Mutating a nanobody against a leucine-rich repeat protein

The target is a leucine-rich repeat domain-containing protein from Oscillospiraceae, possibly a single domain of it: MKSKQNFVIENGVLTKYTGPGGDVAIPEGVTKIGGYAFSGCTGLTSVTIPAGVTKIEYWAFKGCTNLTSVTIPAGVTKIGWCAFKGCTGLTSVIIPESITSFGDRSFSDTPWLKSLGDFAAVNGILLKYQGVDRDVTIPAG

The starting binder is a 115-residue nanobody: QVQLVESGGGLVQAGGSLRLSCAASGFTFSRRAMYWYRQAPGKEREWVAAIGLREGDIEYADSVKGRFTISRDNAKNTVYLQMNSLKPEDTAVYYCYVDLDDDYWGQGTQVTVSA

This is the structural model for those sequences.
């Protein structure tokens, strides 16, 4: 089982992971994955996010280059700014229906986002406009 | 209670500069990332800039990169947006934002850039 010594948790918020890479299971009782929590954890290959998590905050997994897949648990409503930016190995993301917004650049530089093509939309939410380098008004629907 | 109060907006000619301020209270400012968004007439609110907790943790929307600079003063609980080389398309209401247990927005400050 996982050791709490590798997790800095304050009032249900995981603020930092200090452990080794590989497969990491975040402890039950965590309700938010805090900003920077796994930032720069280049050895992280998988992460299990417990069902009680409702937010994944800014830069949480920035630069986790060996992370290949992630399942966002039901109950998460928001993916924070740059949360998975630079996860260059991330090819598989499962997005729950509860998501109502994506922070800007939340999946930038991921193969997963590239695989969605131009006008990438998930749950009817536009993640990114990929065909033009300027602001474009996208019709609803 | 969380409050975000923007100031510094106004009318400026294209090519000019403005500095926006957002005074924050009701939370531990130094432990939260801060954001600027804007909303032009008839458009959806869009992200402009973000500043994190560590030196160099700053990002900009492509449309403002190189022209706008975000900064913060943790002693004054204030986040700033220096806007240089302003264009008419920068005309918008500018909002300060923080993500705590809920989304918290300021009331906004109008920036109008004339040709």

The site lies mainly on target loops and combines aromatic residues (Y36, Y58, W59, W81) with charged ones, including K55, E57, K78 and R105. The binder's CDR1, CDR2 and framework meet the aromatics, while CDR3 aspartates pair with target lysines. Numbering runs sequentially along each chain, not by an antibody scheme. All structures and effects on binding are computed, not measured. Each step mutates the parent sequence, the best design so far.

1. With D57→N applied, predicted binding is greatly reduced. In CDR2, D57 hydrogen-bonds to target Y36 and rests against Y36 and W59, whereas the mutant cannot be placed reliably. Asparagine has nearly the same shape, so the charge or hydrogen-bonding pattern of the carboxylate probably matters.

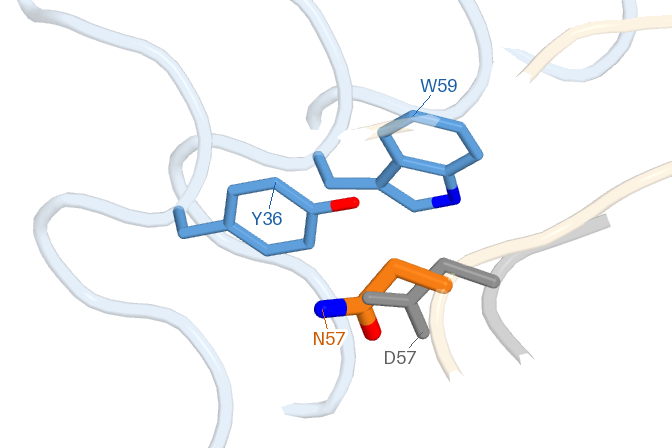
D57→N beside target Y36 and W59, with the old side chain gray, the new one orange and target residues blue. Here and below, any dashes link polar atoms that lie close in one sampled model; only those that persist from model to model count as bonds in the text.

2. With I58→L in place, the binder is expected to bind about as well as before. Neither side chain at this CDR2 position keeps contact with the target, which may explain the tolerance. The parent keeps I58.

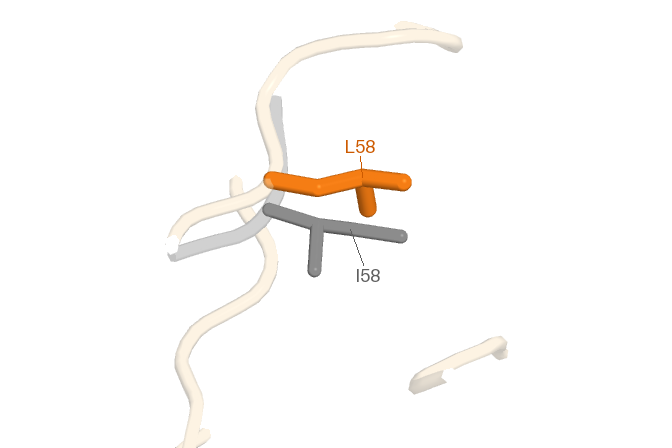
I58→L, with no target residue near enough to draw.

3. The L100→I variant is modelled as roughly equal to the parent sequence. This CDR3 residue hydrogen-bonds to target K55 through its backbone, which isoleucine does too. Binder L53 gains contact with target Y58 without evident benefit, and L100 stays.

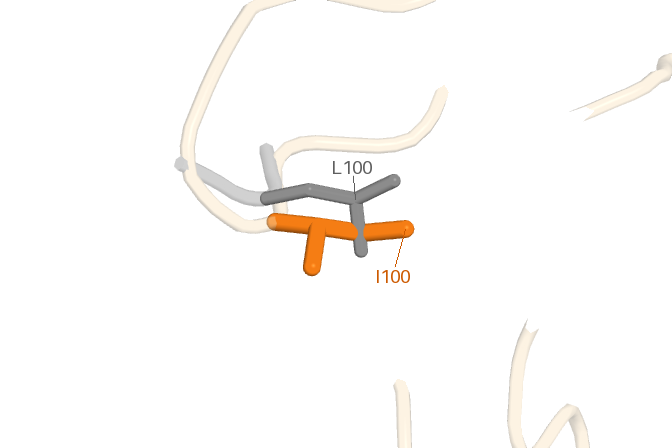
L100→I, with no target residue within drawing range.

4. Under R32→L + A50→M, the interface is predicted to weaken. In the parent, R32 of CDR1 forms a salt bridge with target E57, and A50 of CDR2 touches target W81. Leucine cannot make that bridge, but the mutant has no dependable bound model, and neither mutation can be blamed alone.

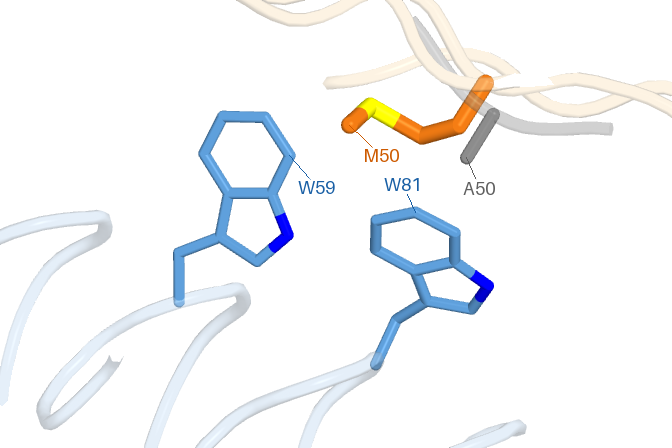
A50→M beside target W59 and W81.

5. Bearing A33→Y, the binder is predicted to bind far less strongly. The methyl group of A33, in CDR1, sits against target Y58. With tyrosine, no convincing complex emerges, perhaps because the ring does not fit.

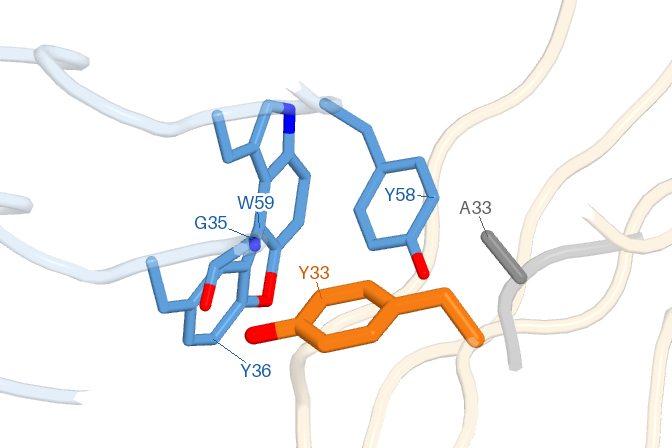
A33→Y among target G35, Y36, Y58 and W59.

6. With D57→R, computed binding falls sharply. A long, positive side chain replaces the aspartate at target Y36 and W59, and the binder's placement becomes uncertain. Together with step 1, this suggests a preference for a short acid.

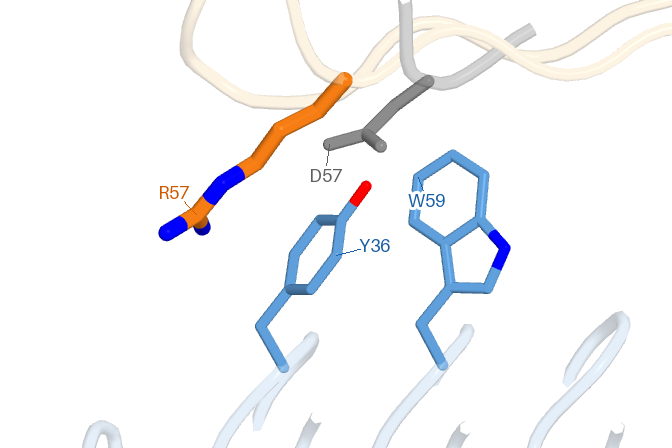
D57→R beside target Y36 and W59.

7. With R54→W in place, predicted binding is essentially unchanged. Both residues lie against target Y36 from CDR2. The mutant also brings binder K65 near target R105, a like-charge pairing that might offset any benefit from the ring. The parent sequence is still the starting one.

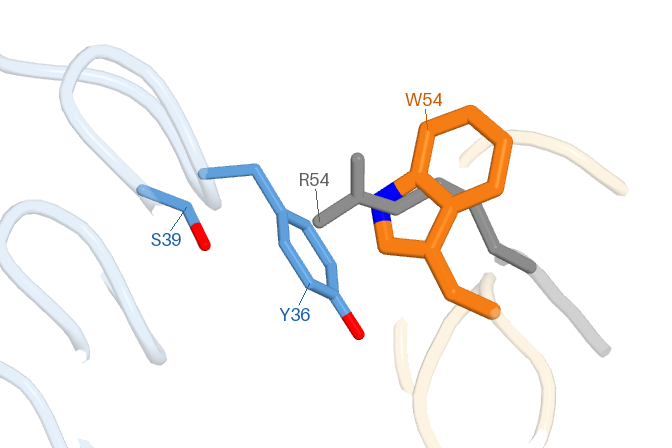
R54→W beside target Y36 and S39.

8. The A50→F + L100→Y variant is a better predicted binder than the parent. Where A50 reaches only target W81, F50 spans Y58, W59 and W81. Y100 retains the backbone bond to target K55, while binder E59 loses its salt bridge to target K85. The wider aromatic packing is a plausible cause, although this step does not separate the mutations. Both are carried forward.

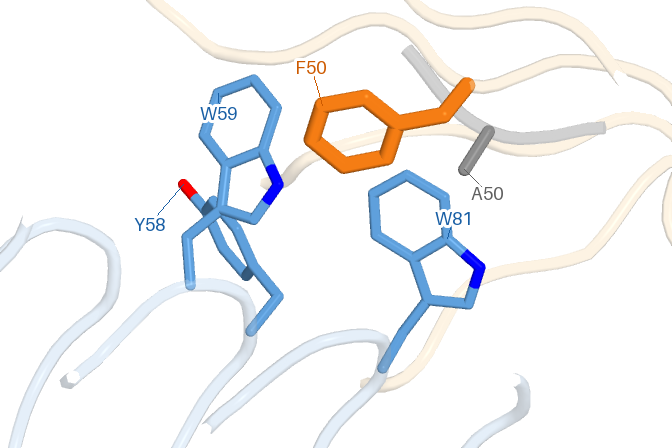
A50→F among target Y58, W59 and W81.

9. Under R54→Y, the modelled interface becomes stronger. In the current parent, R54 touches target Y36 but also lies near the positive target K16. Tyrosine keeps the packing and removes the likely repulsion. Tryptophan, also neutral, brings no gain in step 7, so ring shape or the changed parent may matter too. Y54 is kept.

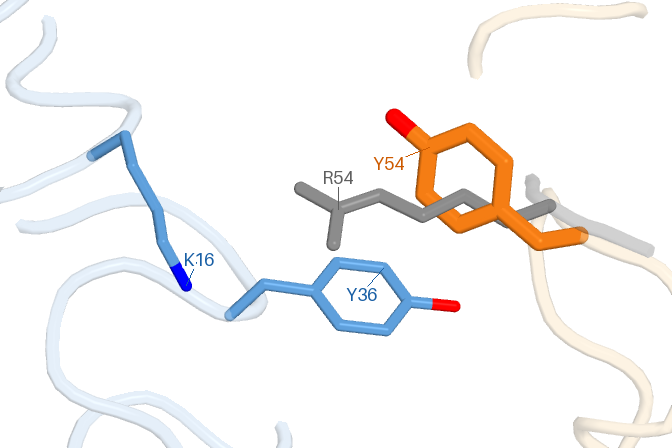
R54→Y beside target K16 and Y36.

10. Bearing G52→D, the binder is expected to bind much more weakly. G52 in CDR2 only grazes target Y36, while aspartate packs and hydrogen-bonds with Y36 and Y58. However, binder L53 loses its backbone bond and packing with Y36, and binder R32 approaches the like-charged target K32. The new contacts appear to displace more valuable ones.

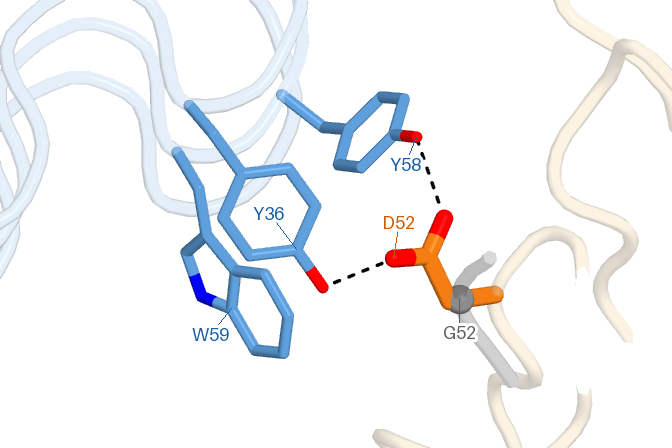
G52→D among target Y36, Y58 and W59.

11. With A33→S applied, predicted binding drops steeply, and the model finds no trustworthy arrangement. Serine adds only a hydroxyl, so bulk alone is an unlikely explanation. Given step 5, the spot against target Y58 seems to need something both small and nonpolar.

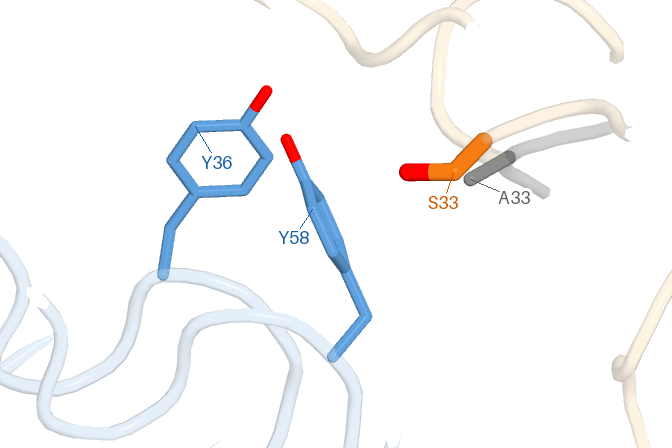
A33→S beside target Y36 and Y58.

12. With L53→F in place, the binder is computed to bind far worse. Phenylalanine preserves this CDR2 position's backbone bond and packing with target Y36, and binder A33 even gains a backbone bond to target Y58. The contacts do not explain the loss.

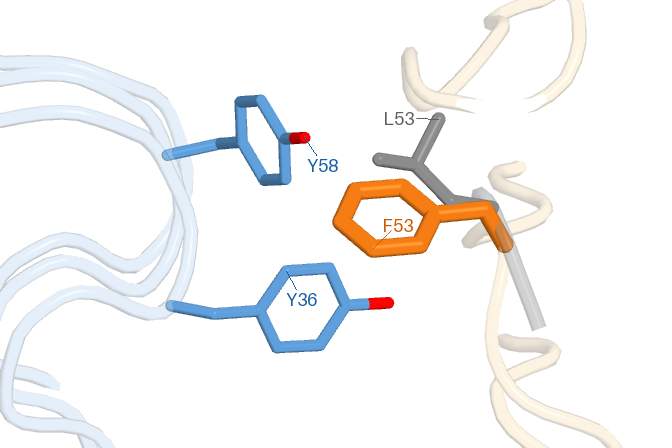
L53→F beside target Y36 and Y58.

13. The E59→M variant is a much poorer predicted binder than the parent. E59 in CDR2 now lies against target W59 and W81, whereas methionine touches W81 and K85. Losing the W59 contact, or a negative charge near basic target residues, may be responsible.

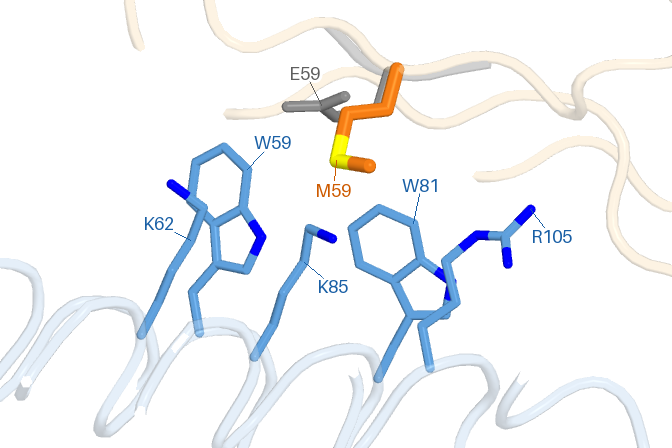
E59→M among target W59, K62, W81, K85 and R105.

14. Under Y35→W, the interface is predicted to strengthen. Y35 in CDR1 contacts target W81, and tryptophan reaches Y58 as well. Its larger ring system probably covers the aromatic patch more fully. W35 joins the parent sequence.

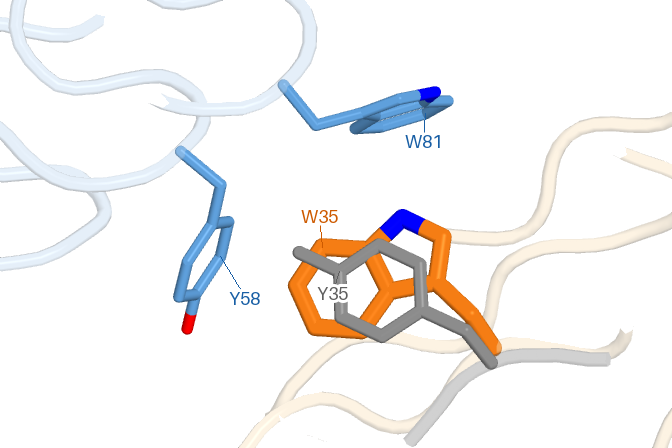
Y35→W beside target Y58 and W81.

15. Bearing F50→N, the binder has far lower predicted affinity. The small, polar amide merely brushes target W59, W81 and R105. Binder D57 and E59 also lose packing against the target tryptophans, and new contacts from binder R32 and A33 do not compensate. This supports an important role for F50 itself.

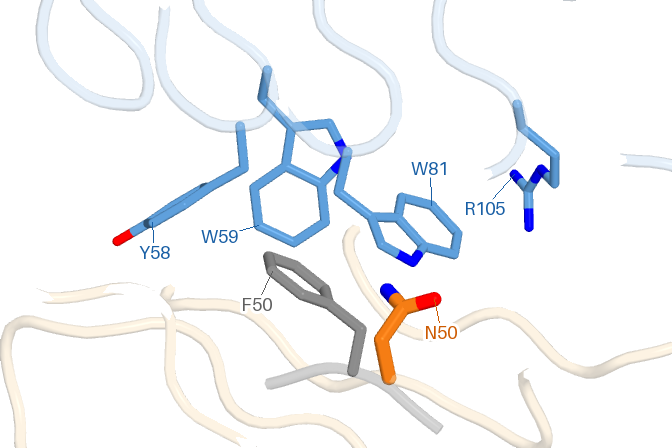
F50→N among target Y58, W59, W81 and R105.

16. With F50→M, modelled binding is reduced, though less severely than with asparagine. Methionine still touches target Y58, W59 and W81. A flexible hydrophobic chain presumably matches these rings less well than a flat, rigid phenyl group.

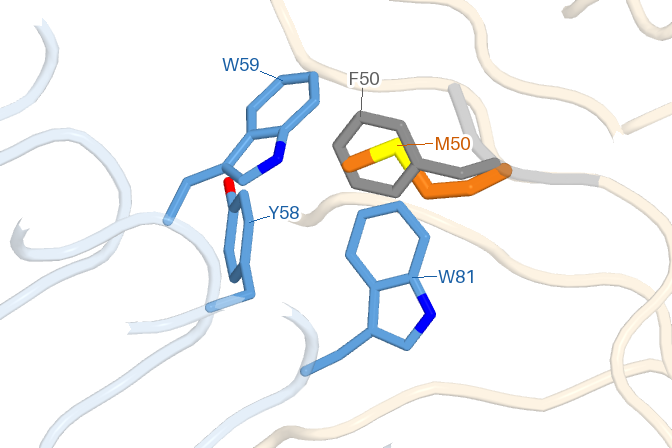
F50→M among target Y58, W59 and W81.

17. With G52→R in place, the binder is expected to bind far worse. Arginine lies against target Y36, Y58 and W59, but binder L53 and Y54 both lose their hold on Y36. Since opposite charges each disrupt L53, the likely problem is lack of room for a side chain.

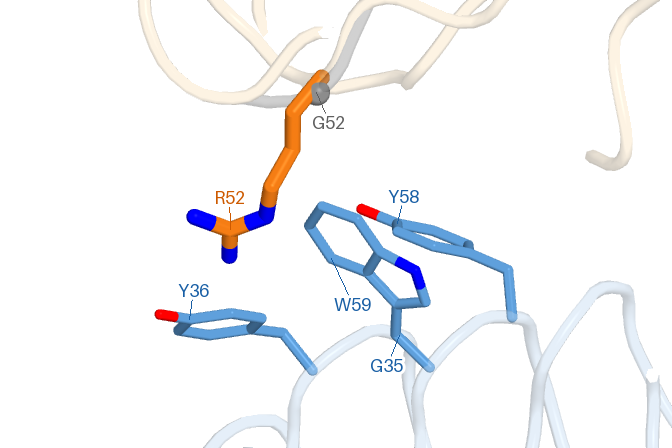
G52→R among target G35, Y36, Y58 and W59.

18. The F50→Y variant is predicted to be a much worse binder than the parent. Tyrosine keeps the ring contacts and adds hydrogen bonds to target Y36 and W59. Yet binder L53 loses its backbone bond to Y36, and binder D57 and E59 lose contact with W59. Accommodating the hydroxyl appears to unsettle the rest of CDR2, and F50 stays.

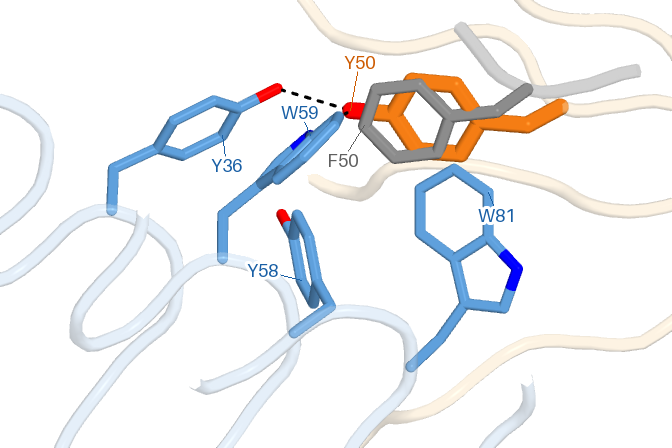
F50→Y among target Y36, Y58, W59 and W81.

The best design carries Y35→W + A50→F + R54→Y + L100→Y, has a confidently modelled interface and is predicted to bind far better than the start: QVQLVESGGGLVQAGGSLRLSCAASGFTFSRRAMWWYRQAPGKEREWVAFIGLYEGDIEYADSVKGRFTISRDNAKNTVYLQMNSLKPEDTAVYYCYVDYDDDYWGQGTQVTVSA

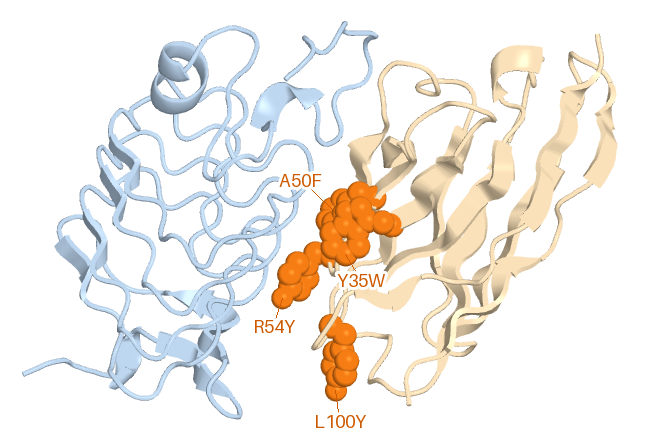
The final complex, with the target pale blue, the binder pale orange and the mutated side chains as orange spheres.

The predictions favor a binder that covers target Y58, W59 and W81 with aromatic rings, namely tryptophan at position 35 and phenylalanine at 50. Around target Y36, they favor leucine at 53, tyrosine at 54 and aspartate at 57, with glycine at 52 leaving room. Alanine is preferred at 33 and glutamate at 59, while binder positions 58 and 100 tolerate conservative swaps.

Charge pairs complete the modelled interface: binder R31, R32, D99 and D103 meet target E10, E57, K55 and K78, respectively, although none is tested alone.

The predictions argue against adding a side chain at 52, bulk or polarity at 33, a ring at 53 or a polar group at 50, and against removing the acids at 57 and 59. Extra hydrogen bonds are a poor trade when they cost the backbone bond between binder L53 and target Y36.